User: A binder on a helical surface must cover greasy side chains while satisfying the charged ones between them. How does that play out on this globin family profile domain-containing protein from a Rhodospirillaceae bacterium?

Target: METPDIEFQDEANTLNFQSASDKFYNVLQNDLPEFTQLFTNPEKQHMMFYAALRSIDGLKDNKTKLAVYLRSIGVKHKMLGLTHYHMEIGRNAFEQAIFAGGKDLTHDQRQFYIDSFSQIEKNMGF

Starting nanobody: QVQLQESGGGLVQAGGSLRLSCAASGGISSINEMAWFRQAPGKAREFAAGIEVSSGYTDYEDSVKGRFTISRDNAKNTMYLQMNSLKPEDTAVYYCAAIRFDFGSIRGFPNVDIYWGKGTQVTVSS

A model of the two together, with the target as the first chain:
């Protein structure tokens, strides 16, 4: 039997990606219902957000790859015509999503995802 | 396997200009973005400018915006960085990068592949 390693436990908890994705989509539909006009398939929207959260999490230990990934998200959002207004509403939805999916995380652990969103906004020039 | 070759570096007086080139070969059909990173003495390698291959959309770090222009010749698979109004703080090794995003299926882990050139020195004298 392997002995437990106590020190990795404060990084053992992960974001509940499904809960975060469900919350994000629900808030966004209420606060910016015209978002559905940008996407033809609600299931695809949900899957893309889920995949983005997993990607941010999977890259969190590689600053260069994470920065490159976050920049690519910003580029795609600009190409879709998302404005500062859209991103402000999206930020509010994202923050609620991270709280809903991150109830077992520390404040600093949740802040990592919030900072990643802020970096996307900064890459878009907001 | 992607291979990148930079050229065009050198010594220039403050206020001067240089044009960097990066020729790409081998396995380049899957490359999503090309970029220039730079590394000043004692500092981390940092993004300077990028171009999305399929759309031509460009992006710049704030410190170079308005002074640097990235472009790409698709027929030659060559990326350029025109650097104008150079300052001593632009002194760095400039690395060409080719970037592939592999976001896989919803069950796969995301991957960002970055292929680096060997770098070219740019030195801006006061």
């Amino acid at each position: 039997m392997e002995t437990p390693d106590i020190e990795f436990q404060d990084e053992a908890n992960t974001l509940n990606f499904q809960s975060a994705s469900d919350k994000f989509y629900n808030v966004l539909q209420n606060d910016l219902p015209e978002f559905t006009q940008l996407f033809t398939n609600p299931e695809k929207q949900h899957m893309m957000f889920y995949a983005a959260l997993r990607s941010i999490d999977g890259l969190k230990d590689n600053k260069t790859k994470l920065a490159v990934y976050l920049r690519s998200i910003g580029v795609k959002h600009k190409m879709l015509g998302l404005t500062h207004y859209h991103m402000e509403i999206g930020r509010n939805a994202f923050e609620q999503a991270i709280f809903a999916g991150g109830k077992d995380l520390t404040h600093d652990q949740r802040q990592f995802y919030i900072d990643s969103f802020s970096q996307i906004e900064k890459n878009m020039g907001f | 396997q992607v291979q990148l070759q930079e050229s065009g570096g050198g010594l220039v007086q403050a206020g001067g200009s240089l044009r960097l080139s990066c020729a790409a070969s081998g396995g380049i059909s899957s490359i999503n973005e090309m970029a220039w990173f730079r590394q000043a003495p004692g500092k981390a390698r940092e993004f300077a400018a990028g171009i999305e291959v399929s759309s031509g959309y460009t992006d710049y770090e704030d410190s170079v915006k308005g002074r640097f222009t990235i472009s790409r010749d698709n027929a030659k698979n060559t990326m350029y960085l025109q650097m104008n109004s150079l300052k001593p703080e632009d002194t760095a090794v400039y690395y060409c990068a080719a970037i592939r995003f592999d976001f896989g299926s919803i069950r796969g882990f995301p991957n960002v592949d970055i292929y680096w050139g060997k770098g070219t020195q740019v030195t801006v004298s006061s």

Expert: All structures and binding effects here are computed, not measured. Numbering is sequential along each chain, not an antibody scheme. Edited residues are the binder's, and the partners they touch are the target's.

User: The first trial is E33→P + E52→P + F109→Y. E33 in CDR1 grazes S72, E52 in CDR2 grazes V75, K76 and M79, and F109 in CDR3 has no steady partner. Summarise the consequence.

Expert: Greatly reduced predicted binding, with no reliable pose. Two prolines may distort the loops' footing.

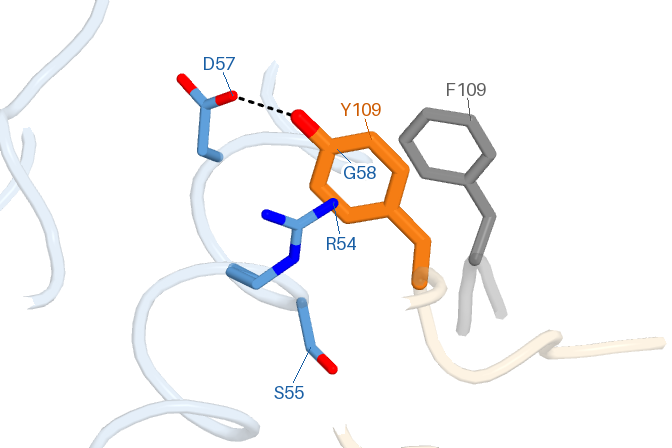
F109→Y near target R54, S55 and G58, with old side chains gray, new ones orange and target residues blue. Each close-up shows one of several predicted models, with close polar atoms joined by dashes; only those that persist from model to model count as bonds in the text.

User: In S55→G + D59→Y + I114→Q, binder S55 brushes M79, D59 in CDR2 salt-bridges R71, and I114 in CDR3 lies against K65. Does binding rise, fall or hold?

Expert: It falls sharply in the prediction, and the pose is uncertain. Losing the charge facing R71 is one plausible cause.

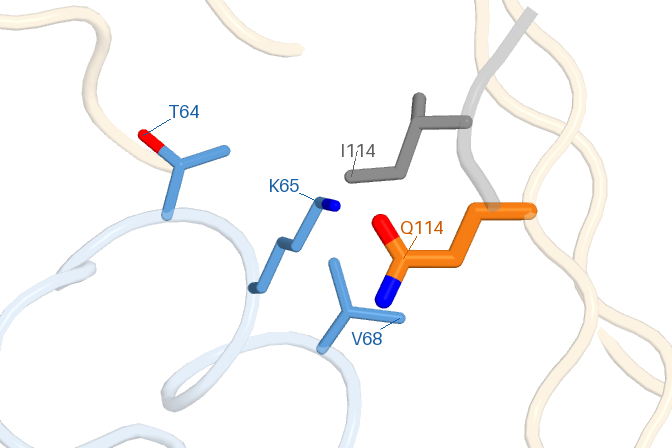
I114→Q near target T64, K65 and V68.

User: Rate Y57→K + G108→P. Y57 in CDR2 covers V75 and K78; G108's backbone in CDR3 hydrogen-bonds to R54.

Expert: Very harmful, most likely. K57 meets M79 instead, and P108 loses the hydrogen bond. Lysine may sit poorly near target K78.

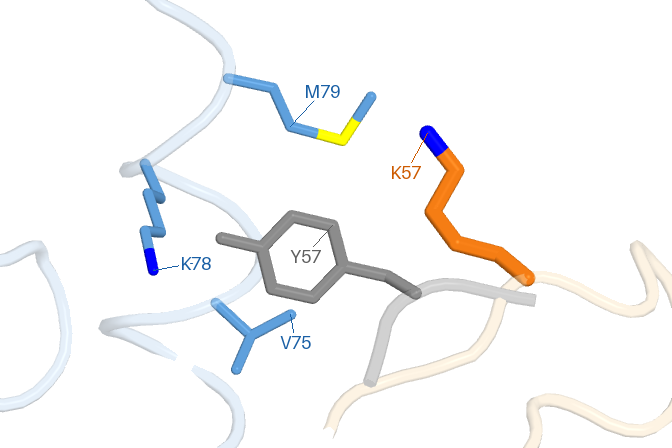
Y57→K near target V75, K78 and M79.

User: Summarise S105→P + P110→I, both in CDR3. S105 skims R54, and P110 rests on target S55.

Expert: Essentially unaltered predicted binding. I110 adds a backbone hydrogen bond to target S55 and reaches Y69, but binder F103 leaves Y69, perhaps cancelling the gain.

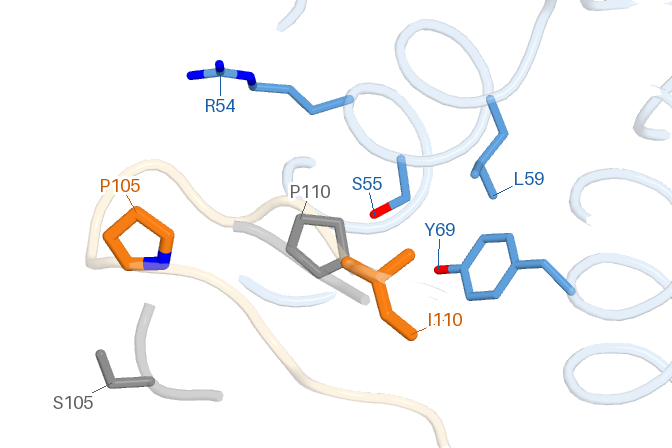
S105→P + P110→I near target R54, S55 and Y69.

User: Which way does Y57→L + I106→W + R107→Y move binding? Y57 covers V75 and K78; in CDR3, I106's backbone bonds to R54, which R107 grazes.

Expert: It is predicted to lower it. L57 meets V75 and M79, W106 meets K44, M47 and M48, and Y107 meets M47. The bulky rings may pull the loop from R54.

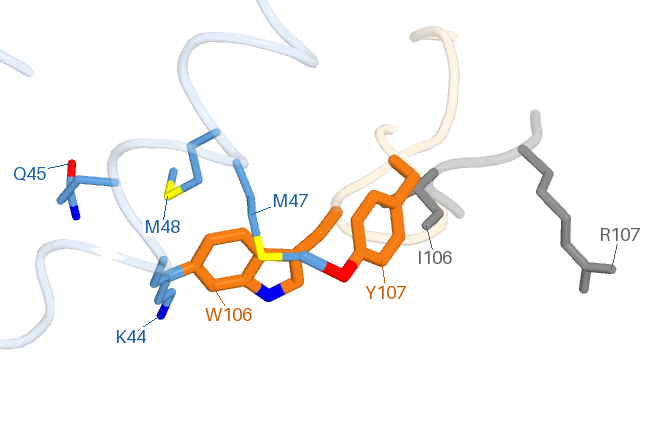
I106→W + R107→Y near target K44, M47 and M48, with the old binder laid onto the new pose.

User: Rate F101→Y + I114→L. F101 in CDR3 sits against V68, Y69 and S72, and I114 against K65.

Expert: Harmful, most likely. Y101 keeps those partners, while L114 moves to V68. The contacts offer no clear explanation.

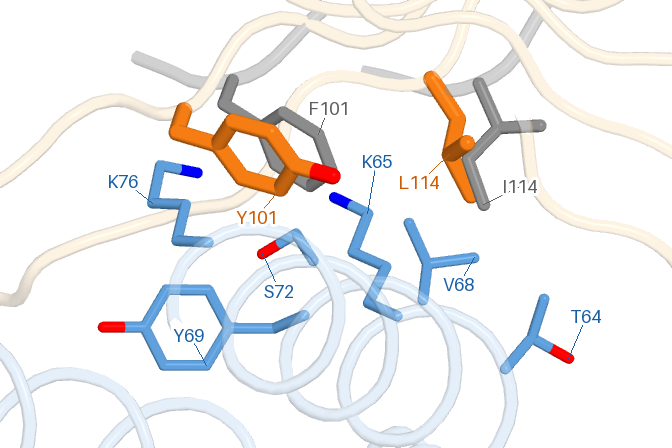
F101→Y + I114→L near target K65, V68, Y69 and S72.

User: Summarise F103→I + R107→Y. F103 in CDR3 leans on Y69, and R107 grazes R54.

Expert: Much weaker predicted binding. I103 finds no steady partner, and Y107 only brushes R54. Isoleucine may lack the ring's reach.

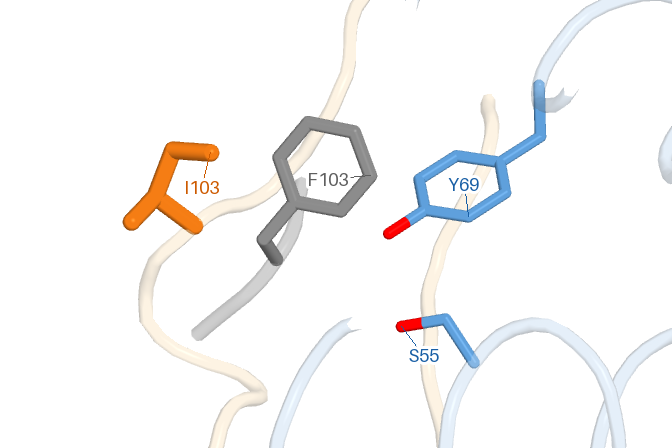
F103→I near target S55 and Y69.

User: Does F109→Q + P110→T raise, lower or preserve binding? F109 lacks a steady partner, and P110 rests on target S55.

Expert: It raises it in the prediction, making this the baseline. Q109 lies along R54, and binder E33 gains a salt bridge to R71. T110 replaces F103 against Y69 and hydrogen-bonds to target S55 through both backbone and side chain. Its hydroxyl may supply what isoleucine could not, though Q109 could also contribute.

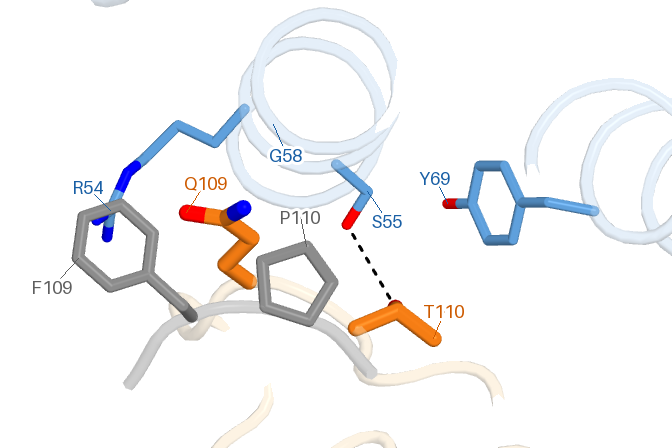
F109→Q + P110→T near target R54, S55 and Y69.

User: Rate F101→L + I106→V. F101 sits against V68, Y69 and S72, and I106 now against M47.

Expert: Neutral, most likely, so the baseline stays. L101 only skims Y69 and S72, V106 loses M47, and E33's salt bridge goes. These contacts seem dispensable here.

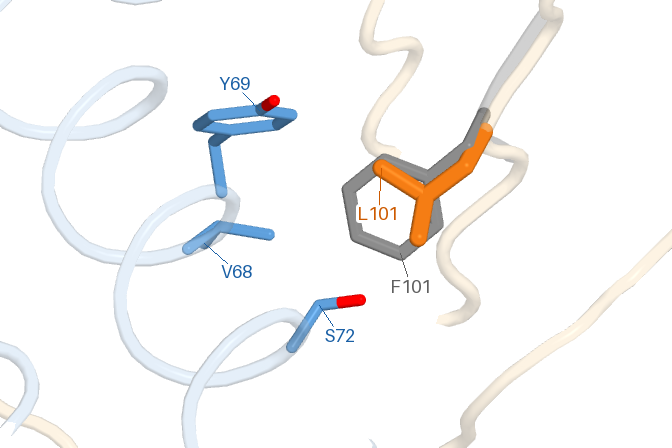
F101→L near target V68, Y69 and S72.

User: Summarise S55→D + G108→A + V112→T. Binder S55 touches M79, and G108 grazes A51, R54 and target S55. V112 in CDR3 nestles among L59, K65 and V68, its backbone bonded to K65.

Expert: Greatly reduced predicted binding, without a dependable pose. Polar groups may suit these greasy neighbours poorly.

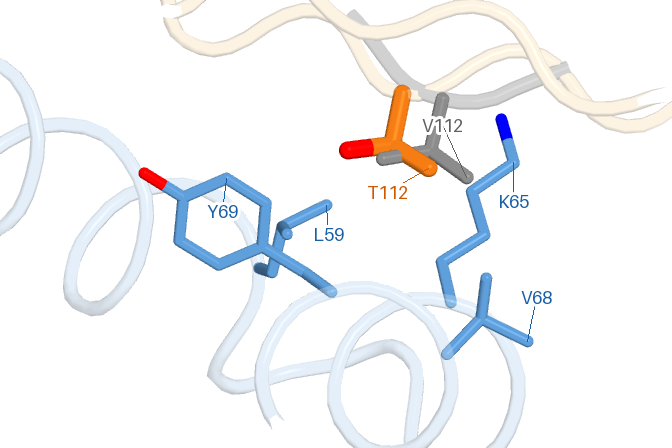
V112→T near target L59, K65 and V68.

User: How does Y57→V + F103→Y shift binding? Y57 now covers V75 and M79, and F103 brushes K76.

Expert: It is predicted to roughly preserve it, leaving the baseline unchanged. V57 keeps only V75, while Y103 hydrogen-bonds to K76, possibly offsetting the lost packing.

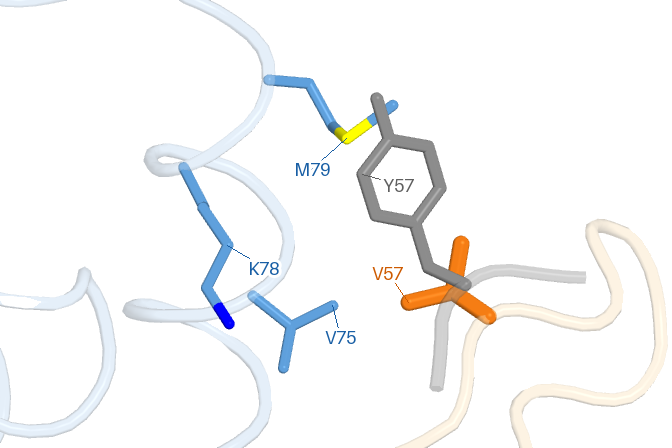
Y57→V near target V75, K78 and M79.

User: Rate E33→I + F101→L + G108→Q. E33 salt-bridges R71, F101 sits against V68, Y69 and S72, and G108 grazes A51, R54 and target S55.

Expert: Beneficial, most likely, and this becomes the baseline. The new residues make little contact, but the pose shifts: binder D59 settles against R71 and V75, and F103 regains Y69, though T110 loses its backbone bond. The gain may come from this reseating, with no single edit isolated.

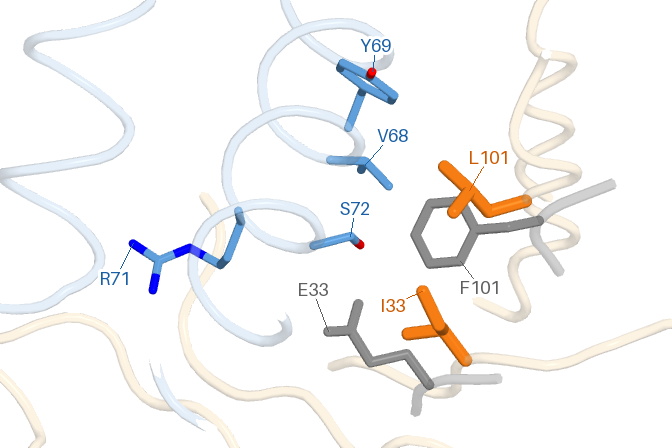
E33→I + F101→L near target Y69, R71 and S72.

User: Summarise L101→V + F103→I + I106→V. L101 skims Y69 and S72, and F103 spans Y69, I73 and K76. I106 touches M47 and Y50, its backbone bonded to R54.

Expert: Reduced predicted binding. V101 grazes V68 and S72, and V106 keeps its partners, but I103 retains only K76, again suggesting the ring matters.

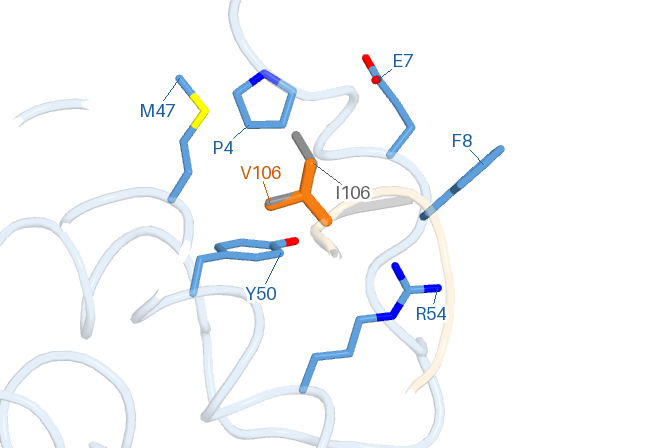
I106→V near target M47, Y50 and R54.

User: Does N32→D + E52→Y raise, lower or preserve binding? N32 in CDR1 has no steady partner, and E52 grazes V75 and M79.

Expert: It is expected to preserve it, so the baseline stands. D32 stays unengaged, and Y52 meets S72 and V75, but binder I114 leaves K65, perhaps an even trade.

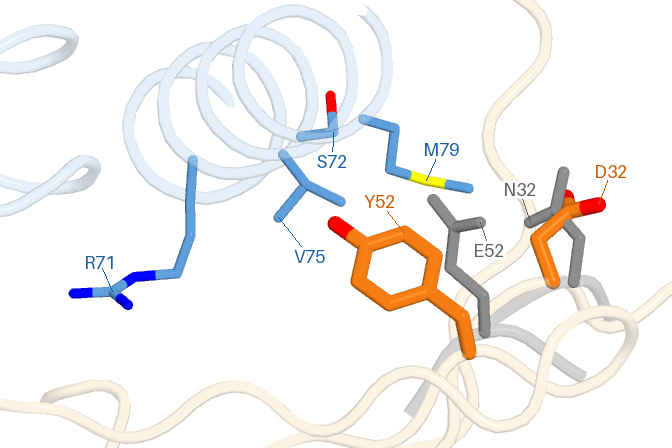
N32→D + E52→Y near target S72, V75 and M79.

User: Rate D59→E + T110→K + V112→E. D59 salt-bridges R71 and K78, T110 bonds to target S55 and touches Y69, and V112 nestles among L59, K65 and V68.

Expert: Very harmful, most likely, with no trustworthy pose. Long charged side chains at 110 and 112 may be costly to bury.

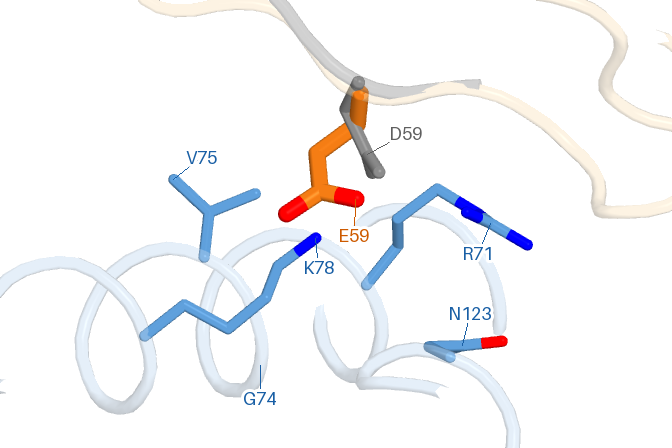
D59→E near target R71, V75 and K78, with the variant laid onto the earlier pose.

User: Summarise L101→F + R107→Y + Q109→M. L101 skims Y69 and S72, R107 now salt-bridges D5 and touches F8, and Q109 lies along R54.

Expert: Weaker predicted binding. F101 regains its old partners, Y107 meets M47 and bonds to R54 through its backbone, and M109 spreads over target R54, S55 and G58. That packing may not repay losing the D5 salt bridge and F103's hold on Y69 and I73.

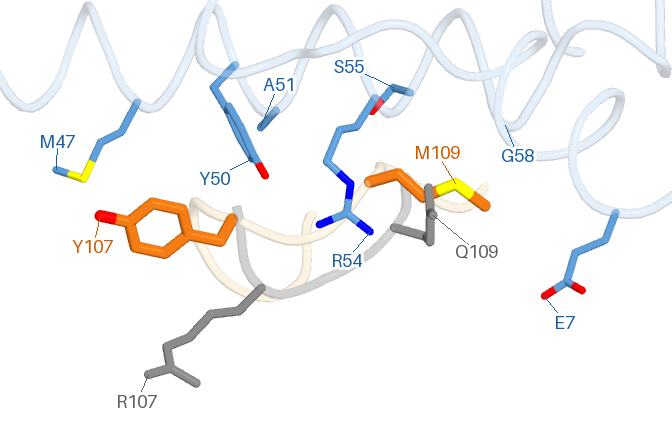
R107→Y + Q109→M near target M47, R54, S55 and G58.

User: Which way does Y57→I + V112→Y move binding? Y57 covers V75 and M79, and V112 nestles among L59, K65 and V68.

Expert: It is predicted to lower it greatly. I57 keeps both partners. Y112 hydrogen-bonds to K65 but loses L59, while binder I106 and Q109 lose contacts with R54. The large ring may pry CDR3 away.

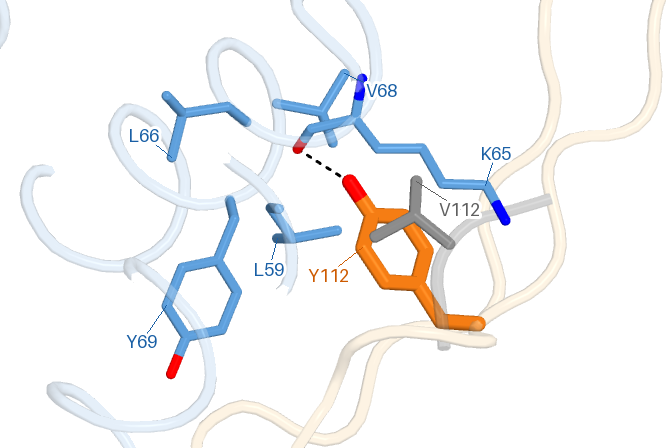
Y57→I's companion edit V112→Y near target L59, K65 and V68.

User: Which design comes out best, and what does this target want?

Expert: The best carries E33→I + F101→L + G108→Q + F109→Q + P110→T, with a confidently modelled interface and far better predicted binding than the start.

Its sequence: QVQLQESGGGLVQAGGSLRLSCAASGGISSINIMAWFRQAPGKAREFAAGIEVSSGYTDYEDSVKGRFTISRDNAKNTMYLQMNSLKPEDTAVYYCAAIRLDFGSIRQQTNVDIYWGKGTQVTVSS

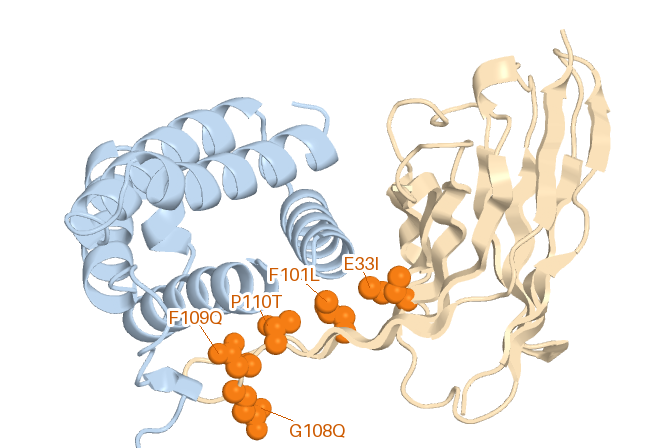
The final complex, target pale blue and binder pale orange, with changed side chains as orange spheres.

The predictions favor a compact hydrophobic residue at binder 112 beside target L59 and V68, an aromatic at 103 by Y69, I73 and K76, and threonine at 110 bonding to target S55. They favor aspartate at 59 facing R71 and K78, arginine at 107 facing D5, and greasy packing from 57 onto V75 and from 106 onto M47 and Y50.

Variants that replace D59, V112 or R107, put isoleucine at 103, or put prolines at 33 and 52 all fare worse in the predictions. Those edits always come with others, so treat them as cautions rather than proven causes.